Biochemist: The target is a bacterial Peptidase A2 domain-containing protein: MGTFFQTIEIAASLSGPFEAIEVLVDTGASYTWIPSPALSRLDTVPLFREQFILADGSIIEREATQIVVRLKDRSLFTICIYGDEGSMPLLGAVTLEEFGLGVDPINKRLIRVPLYLV

The starting nanobody, numbered sequentially along its chain, is: QVQLQESGGGLVQAGGSLRLSCAASGTISSSDSPGWYRQAPGKEREFVATILSNGNTNYADSVKGRFTISRDNAKNTVYLQMNSLKPEDTAVYYCAVYTVRGGVVKYWGQGTQVTVSS

A model of the two together, with the target as the first chain:
């Protein structure tokens, strides 16, 4: 489902330092995933471990943390999974929802989306 | 399914070069990312390089500046050009294909031996 790349900035704290990274926008991924070397450069600290069930039914386990994402004039904390070295950086559905953003798949951009309160 | 076959390994003197090829017997999805791993005797398999669907490349620190990954989609083939080889590069080299989500290897090749003599 994810079909375009978006530049975001990431940091371990609200005060930075921030690092720019190009991520694949992927609404099929729940959490945002960042390769471990990039998270290590920011000195993030693992906070918990999370299990993921793959399409073949197997289970993998990864460390997770919170990072600050700066995007669209906002800086917010979001859950971030430590991805393997060389893996695809992903901007996940939870982060998009936290920012009030959706995907315009035709124009390949992020758009503001009103949230339902019903 | 995809089957991966490596070729181009062999014995080479330190400072020399080799080019590894990885031919796929099926279609590699445009969203999947091919890459290379290696395993030295007595060590765990380690990441070497990957090429992402947007053309971005990633390298392990130990090979940056010496190794180059590339792909030829028309030939369904991935290459690893290895220059300035060191005895520490001696390993079995595996072609791999990553999934986009989770960053796990979907397919492994059979491996090709690279031996760098001093």
């Amino acid at each position: 489902m994810g079909t375009f790349f978006q530049t975001i900035e990431i940091a371990a704290s609200l005060s930075g330092p921030f690092e720019a990274i190009e991520v694949l926008v992927d609404t099929g991924a729940s959490y945002t995933w960042i390769p471990s070397p990039a998270l290590s450069r920011l000195d993030t600290v693992p906070l918990f471990r999370e299990q993921f069930i793959l399409a073949d039914g197997s289970i993998i386990e990864r460390e997770a943390t919170q990072i600050v994402v700066r995007l669209k004039d906002r800086s917010l904390f979001t859950i971030c999974i430590y991805g393997d070295e060389g893996s695809m950086p992903l901007l996940g559905a939870v982060t998009l929802e936290e920012f009030g953003l959706g995907v315009d798949p035709i124009n390949k951009r992020l758009i503001r989306v009103p949230l339902y309160l019903v | 399914q995809v089957q991966l076959q490596e070729s181009g390994g062999g014995l080479v003197q330190a400072g020399g070069s080799l080019r590894l090829s990885c031919a796929a017997s099926g279609t590699i999805s445009s969203s999947d990312s091919p890459g290379w791993y290696r395993q030295a005797p007595g060590k765990e398999r380690e990441f070497v390089a990957t090429i992402l669907s947007n053309g971005n490349t990633n390298y392990a620190d130990s090979v940056k500046g010496r190794f180059t990954i590339s792909r030829d989609n028309a030939k369904n083939t991935v290459y690893l050009q290895m220059n300035s080889l060191k005895p520490e590069d001696t390993a079995v080299y595996y072609c791999a294909v990553y999934t986009v989500r989770g960053g796990v290897v979907k397919y492994w090749g059979q491996g090709t031996q690279v031996t760098v003599s001093s």

Structural biologist: Every structure and binding outcome here is a computational prediction, not a measurement.

Biochemist: The first candidate swaps the nanobody's Leu52 to Phe, Asn56 to Arg and Asn58 to Tyr, all in CDR2. Any binding benefit?

Structural biologist: None, the set is a predicted liability. In the starting design, Leu52 rests against target Met88, Asn56 grazes target Glu22, and Asn58 sits on target Gly86. The variant has no reliable pose, and the swaps can't be blamed separately. The starting design remains the parent, the one we build on.

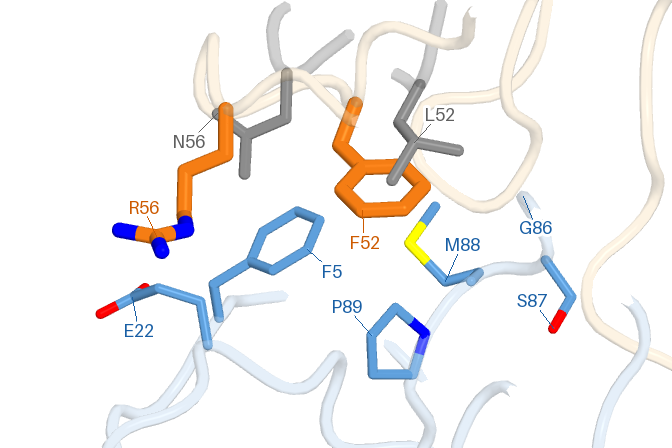
Leu52 to Phe and Asn56 to Arg near target Phe5, Glu22 and Met88, with old side chains gray, new ones orange and target residues blue. Throughout, dashed lines are the polar contacts of just the one model drawn; the text goes by what most predictions agree on, which may be fewer bonds.

Biochemist: Do Tyr59 to Gln in CDR2, plus Tyr98 to Phe and Gly102 to Arg in CDR3, favour or disfavour binding?

Structural biologist: They disfavour predicted binding, so the parent stays. Its Tyr59 only brushes target Glu85, Tyr98 has no steady partner, and Gly102 skims target Trp33, Ile60 and Arg62. An arginine at 102 might be crowded or repelled by that Arg62, but with three swaps and an uncertain pose, this is conjecture.

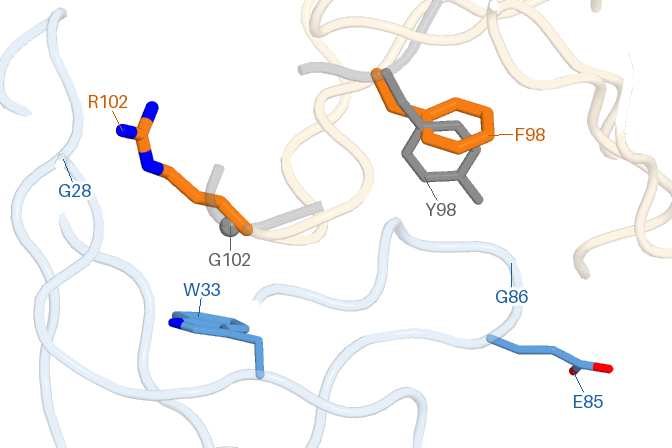
Gly102 to Arg and Tyr98 to Phe, laid onto the parent's pose, with target Gly28, Trp33, Glu85 and Gly86.

Biochemist: Does Asn58 to Tyr alone retain, exceed or fall short of the parent's binding?

Structural biologist: It falls short in the prediction. Asn58 lies against Gly86 in a target loop, whereas the tyrosine variant can't be placed with confidence. A glycine offers mostly backbone, which may suit a small amide better than a bulky ring.

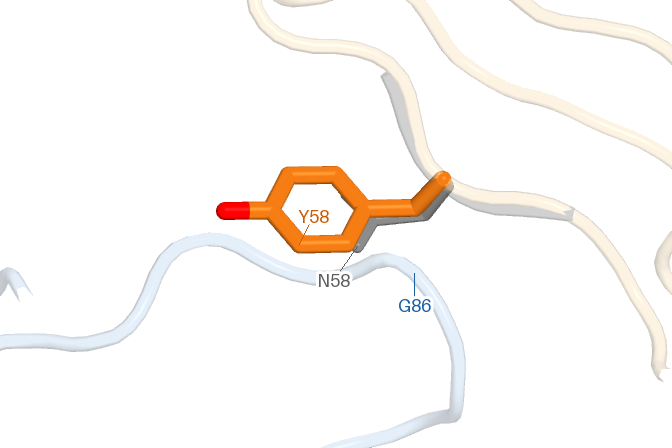
Asn58 to Tyr, laid onto the parent's pose, with target Gly86.

Biochemist: Any benefit from Asn58 to Arg?

Structural biologist: None, it's a computed liability. The fit against target Gly86 gives way to an uncertain pose. Arginine can donate hydrogen bonds, as asparagine does, but it is much longer. Since both larger replacements do worse, I infer that this position prefers a compact residue.

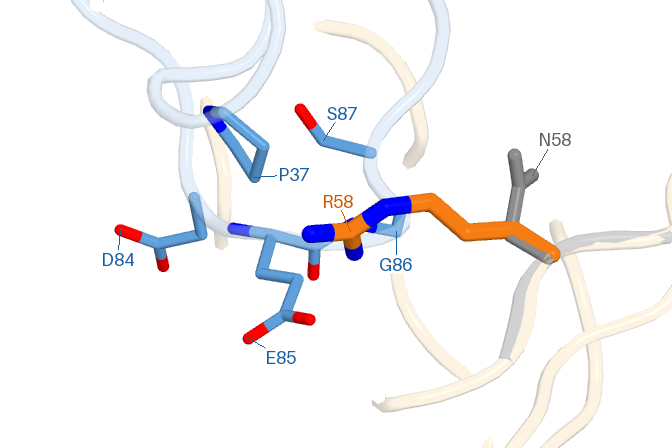
Asn58 to Arg, laid onto the parent's pose, with target Asp84, Glu85, Gly86 and Ser87.

Biochemist: Does Asn56 to Leu favour or disfavour binding?

Structural biologist: It's predicted to disfavour it. Asn56 only just reaches target Glu22, and no dependable arrangement emerges with leucine. The two side chains are similar in size, so the cost may come from putting a hydrocarbon beside a carboxylate that prefers polar company.

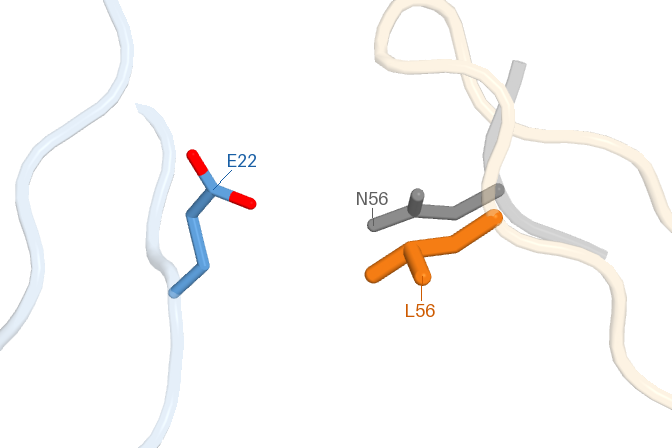
Asn56 to Leu, with target Glu22.

Biochemist: Does Arg101 to His, in CDR3, match the parent, exceed it or fall short?

Structural biologist: Its modelled binding falls short. Arg101 forms a salt bridge with target Asp26 and leans on target Gly28. Histidine is shorter and mostly neutral, and its rigid ring may fit poorly here. Without a trustworthy pose, I can't say that losing the bridge is the cause.

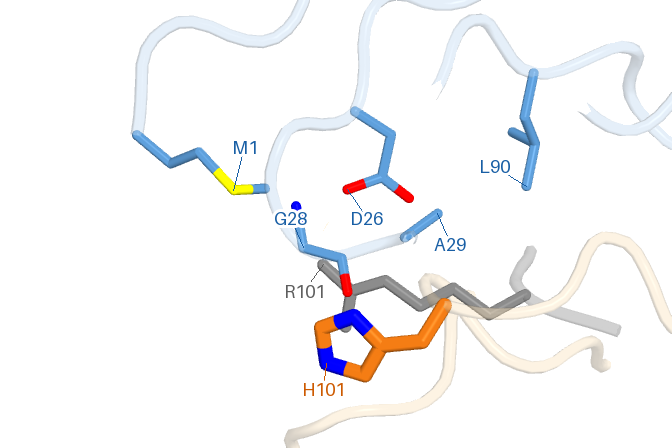
Arg101 to His, with target Asp26, Gly28, Ala29 and Leu90.

Biochemist: Any benefit from combining Asn56 to Arg, Tyr59 to His and Tyr98 to Arg?

Structural biologist: Yes, a predicted benefit, and this becomes the parent. Where Asn56 hardly made contact, Arg56 forms a salt bridge with target Glu22 and lies against target Phe5. Unlike the unengaged tyrosine, Arg98 hydrogen-bonds to the backbone of target Glu85 and Gly86 and presses on that glycine. His59 has no steady contact, giving up the faint touch on target Glu85.

The pose also shifts. Binder Arg101 reaches target Leu90, and binder Gly102 gains a backbone-to-backbone hydrogen bond with target Asp84. Meanwhile, binder Thr50 leaves target Gly86, and binder Asn54 loses target Phe5 and Glu22. The new arginines plausibly help by reaching acidic and backbone oxygens, but no swap is isolated.

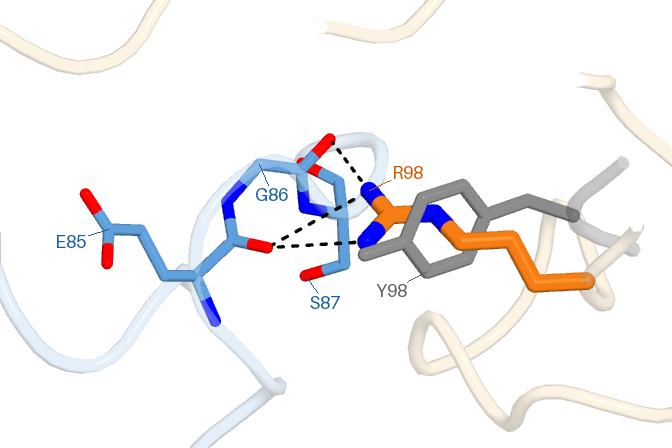
Tyr98 to Arg, with target Glu85, Gly86 and Ser87.

Biochemist: On that parent, does Arg98 to Trp favour or disfavour binding?

Structural biologist: It strongly disfavours predicted binding. Arg98 bonds to the backbone of target Glu85 and Gly86, while the tryptophan variant finds no convincing placement. A stiff indole with a single donor probably can't replace a flexible side chain with several, so Arg98 stays.

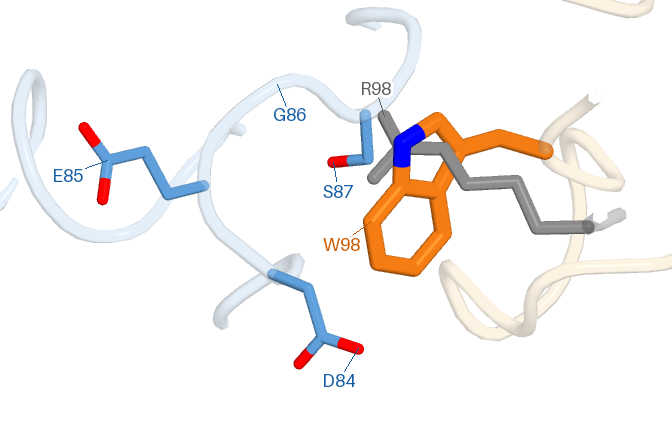
Arg98 to Trp, with target Asp84, Glu85, Gly86 and Ser87.

Biochemist: Does Val100 to Ile, in CDR3, retain, exceed or fall short of the parent's binding?

Structural biologist: It roughly retains it, as computed. Both branched hydrophobic side chains nestle against target Met88, and the extra carbon seems to add little. The parent keeps valine.

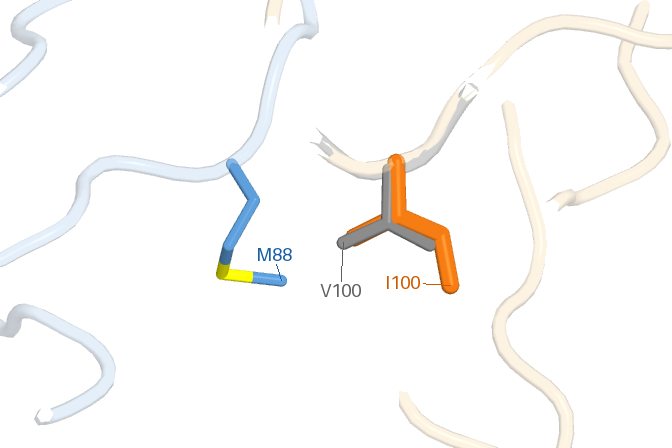
Val100 to Ile, with target Met88.

Biochemist: Any benefit from Gly102 to Leu?

Structural biologist: None, it's a large predicted liability. Gly102 shares a backbone hydrogen bond with target Asp84, and with leucine the pose becomes doubtful. Glycine permits close approaches and unusual backbone angles, either of which that bond might need.

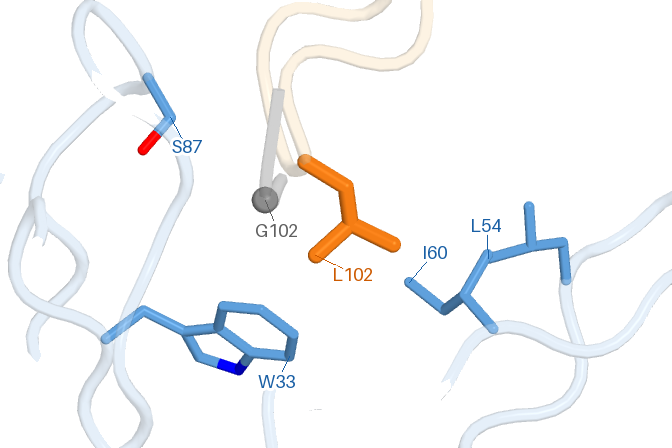
Gly102 to Leu, with target Trp33, Leu54, Ile60 and Ser87.

Biochemist: Is Arg101 to Gly favourable or unfavourable for binding?

Structural biologist: Favourable in the prediction, and it's carried forward. Arg101 has the salt bridge to target Asp26 and contacts target Gly28, Ala29 and Leu90, whereas glycine merely grazes target Met88 and Leu90. Those losses don't explain the gain. Perhaps glycine lets CDR3 settle in a way that neither arginine nor histidine allows.

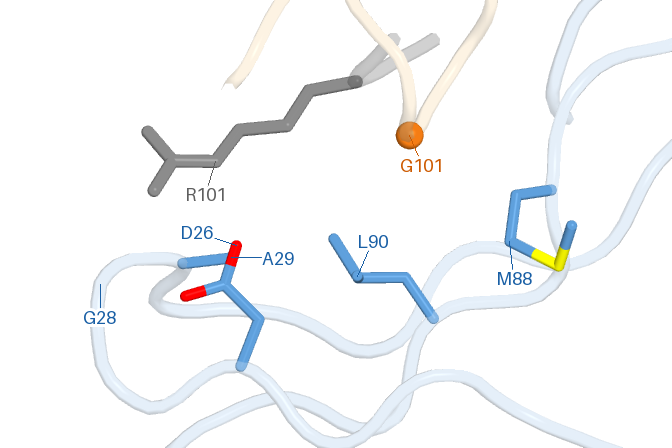
Arg101 to Gly, with target Asp26, Gly28, Ala29, Met88 and Leu90.

Biochemist: How does Val104 to Tyr, also in CDR3, compare with this new parent?

Structural biologist: Its expected binding falls far short. Val104 sits against Leu54 and Ile60, hydrophobic residues on the target's strands, and the tyrosine variant has no well-defined pose. That patch may accommodate a short aliphatic group but not a long ring with a polar tip.

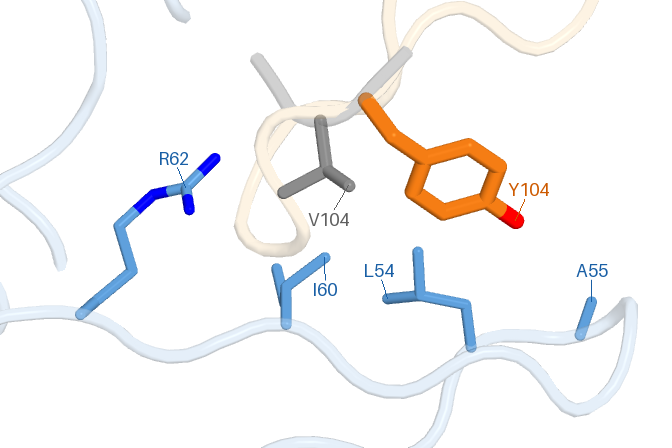
Val104 to Tyr, with target Leu54, Ala55, Ile60 and Arg62.

Biochemist: Any benefit from Leu52 to Lys, Arg56 to Ser and Val100 to Phe together?

Structural biologist: None, they're a severe liability in the modelling. All three parent residues touch target Met88, and Val100 also bonds to it backbone to backbone. Arg56 additionally engages target Phe5 and Glu22. The swaps put charge beside a hydrophobic residue, remove a salt-bridge partner and add bulk. Any of these could hurt, and there's no credible pose to tell them apart.

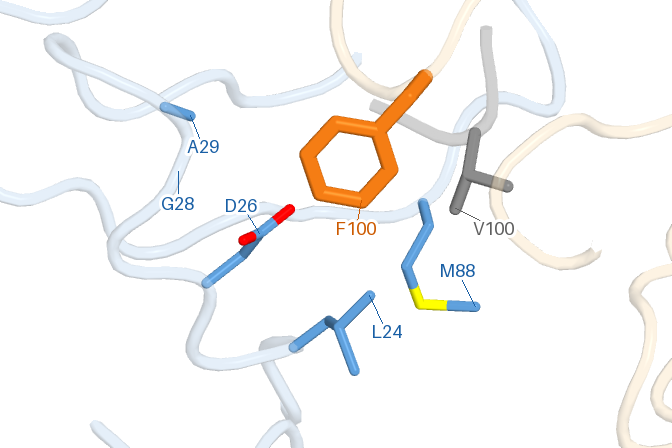
Val100 to Phe, laid onto the parent's pose, with target Leu24, Asp26, Gly28, Ala29 and Met88.

Biochemist: Does Leu52 to Phe by itself favour or disfavour binding?

Structural biologist: It greatly favours predicted binding and gives us a new parent. Both residues contact target Met88, so the partner is unchanged. A broad aromatic face may cover methionine better and interact well with its sulfur. This swap was also in the unsuccessful first candidate, but on a different parent and alongside Asn58 to Tyr, which does worse alone. A losing combination can therefore contain a useful swap.

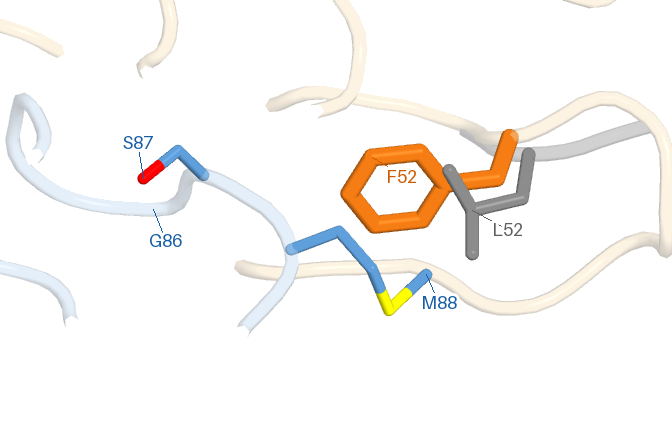
Leu52 to Phe, with target Gly86, Ser87 and Met88.

Biochemist: Does Gly102 to Asn retain, exceed or fall short of that parent's binding?

Structural biologist: It's predicted to fall far short. Glycine still makes its backbone bond to target Asp84, while the asparagine variant can't be positioned reliably. A polar side chain fares badly just as leucine does, suggesting that the trouble is having a side chain here at all.

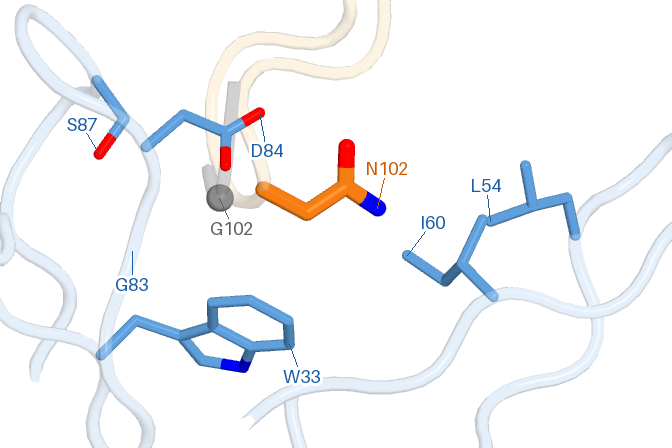
Gly102 to Asn, with target Trp33, Leu54, Ile60 and Asp84.

Biochemist: Any benefit from Phe52 to Met?

Structural biologist: None, it's a predicted liability. Phe52 rests on target Met88, whereas methionine only brushes that residue and target Phe5. Binder Arg56 picks up contact with target Met88, apparently without making up the difference. A flexible chain probably offers a poorer packing surface than the flat ring, so phenylalanine stays.

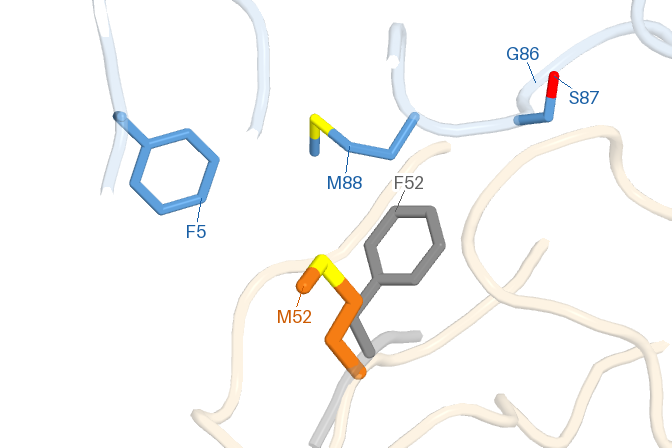
Phe52 to Met, with target Phe5, Gly86, Ser87 and Met88.

Biochemist: Which design is best overall?

Structural biologist: The one carrying Leu52 to Phe, Asn56 to Arg, Tyr59 to His, Tyr98 to Arg and Arg101 to Gly. Its predicted binding is far better than the starting nanobody's, and its interface is modelled with confidence.

Its sequence is: QVQLQESGGGLVQAGGSLRLSCAASGTISSSDSPGWYRQAPGKEREFVATIFSNGRTNHADSVKGRFTISRDNAKNTVYLQMNSLKPEDTAVYYCAVRTVGGGVVKYWGQGTQVTVSS

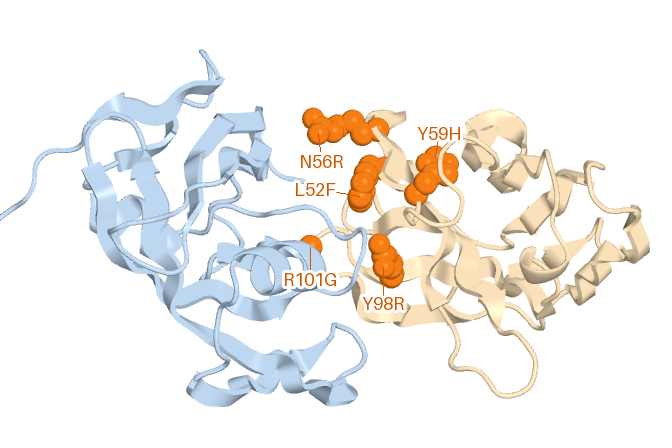
The whole final complex, with the target pale blue, the binder pale orange and side chains that differ from the start as orange spheres.

Biochemist: So what does this target want from a binder?

Structural biologist: The predictions favour gripping the target loop from Asp84 to Met88, largely through its backbone. Binder Arg98 hydrogen-bonds to target Glu85 and Gly86, compact Asn58 bonds to that same glycine, and framework Phe47 lies against both target residues. Binder Gly102 and Val100 use their own backbones to pair with target Asp84 and Met88, respectively.

Around those bonds, they favour an aromatic ring at binder position 52 and valine or isoleucine at 100, both against target Met88. A small hydrophobic residue at 104 suits target Leu54 and Ile60. Arginine at 56 suits target Glu22 and Phe5, although its benefit appears only in combination. At binder position 101, glycine is preferred even at the cost of a salt bridge.

They argue against larger residues at binder position 58, leucine at 56, methionine in place of the ring at 52, and histidine at 101. Above all, they disfavour tryptophan at 98, tyrosine at 104 and adding a side chain at 102.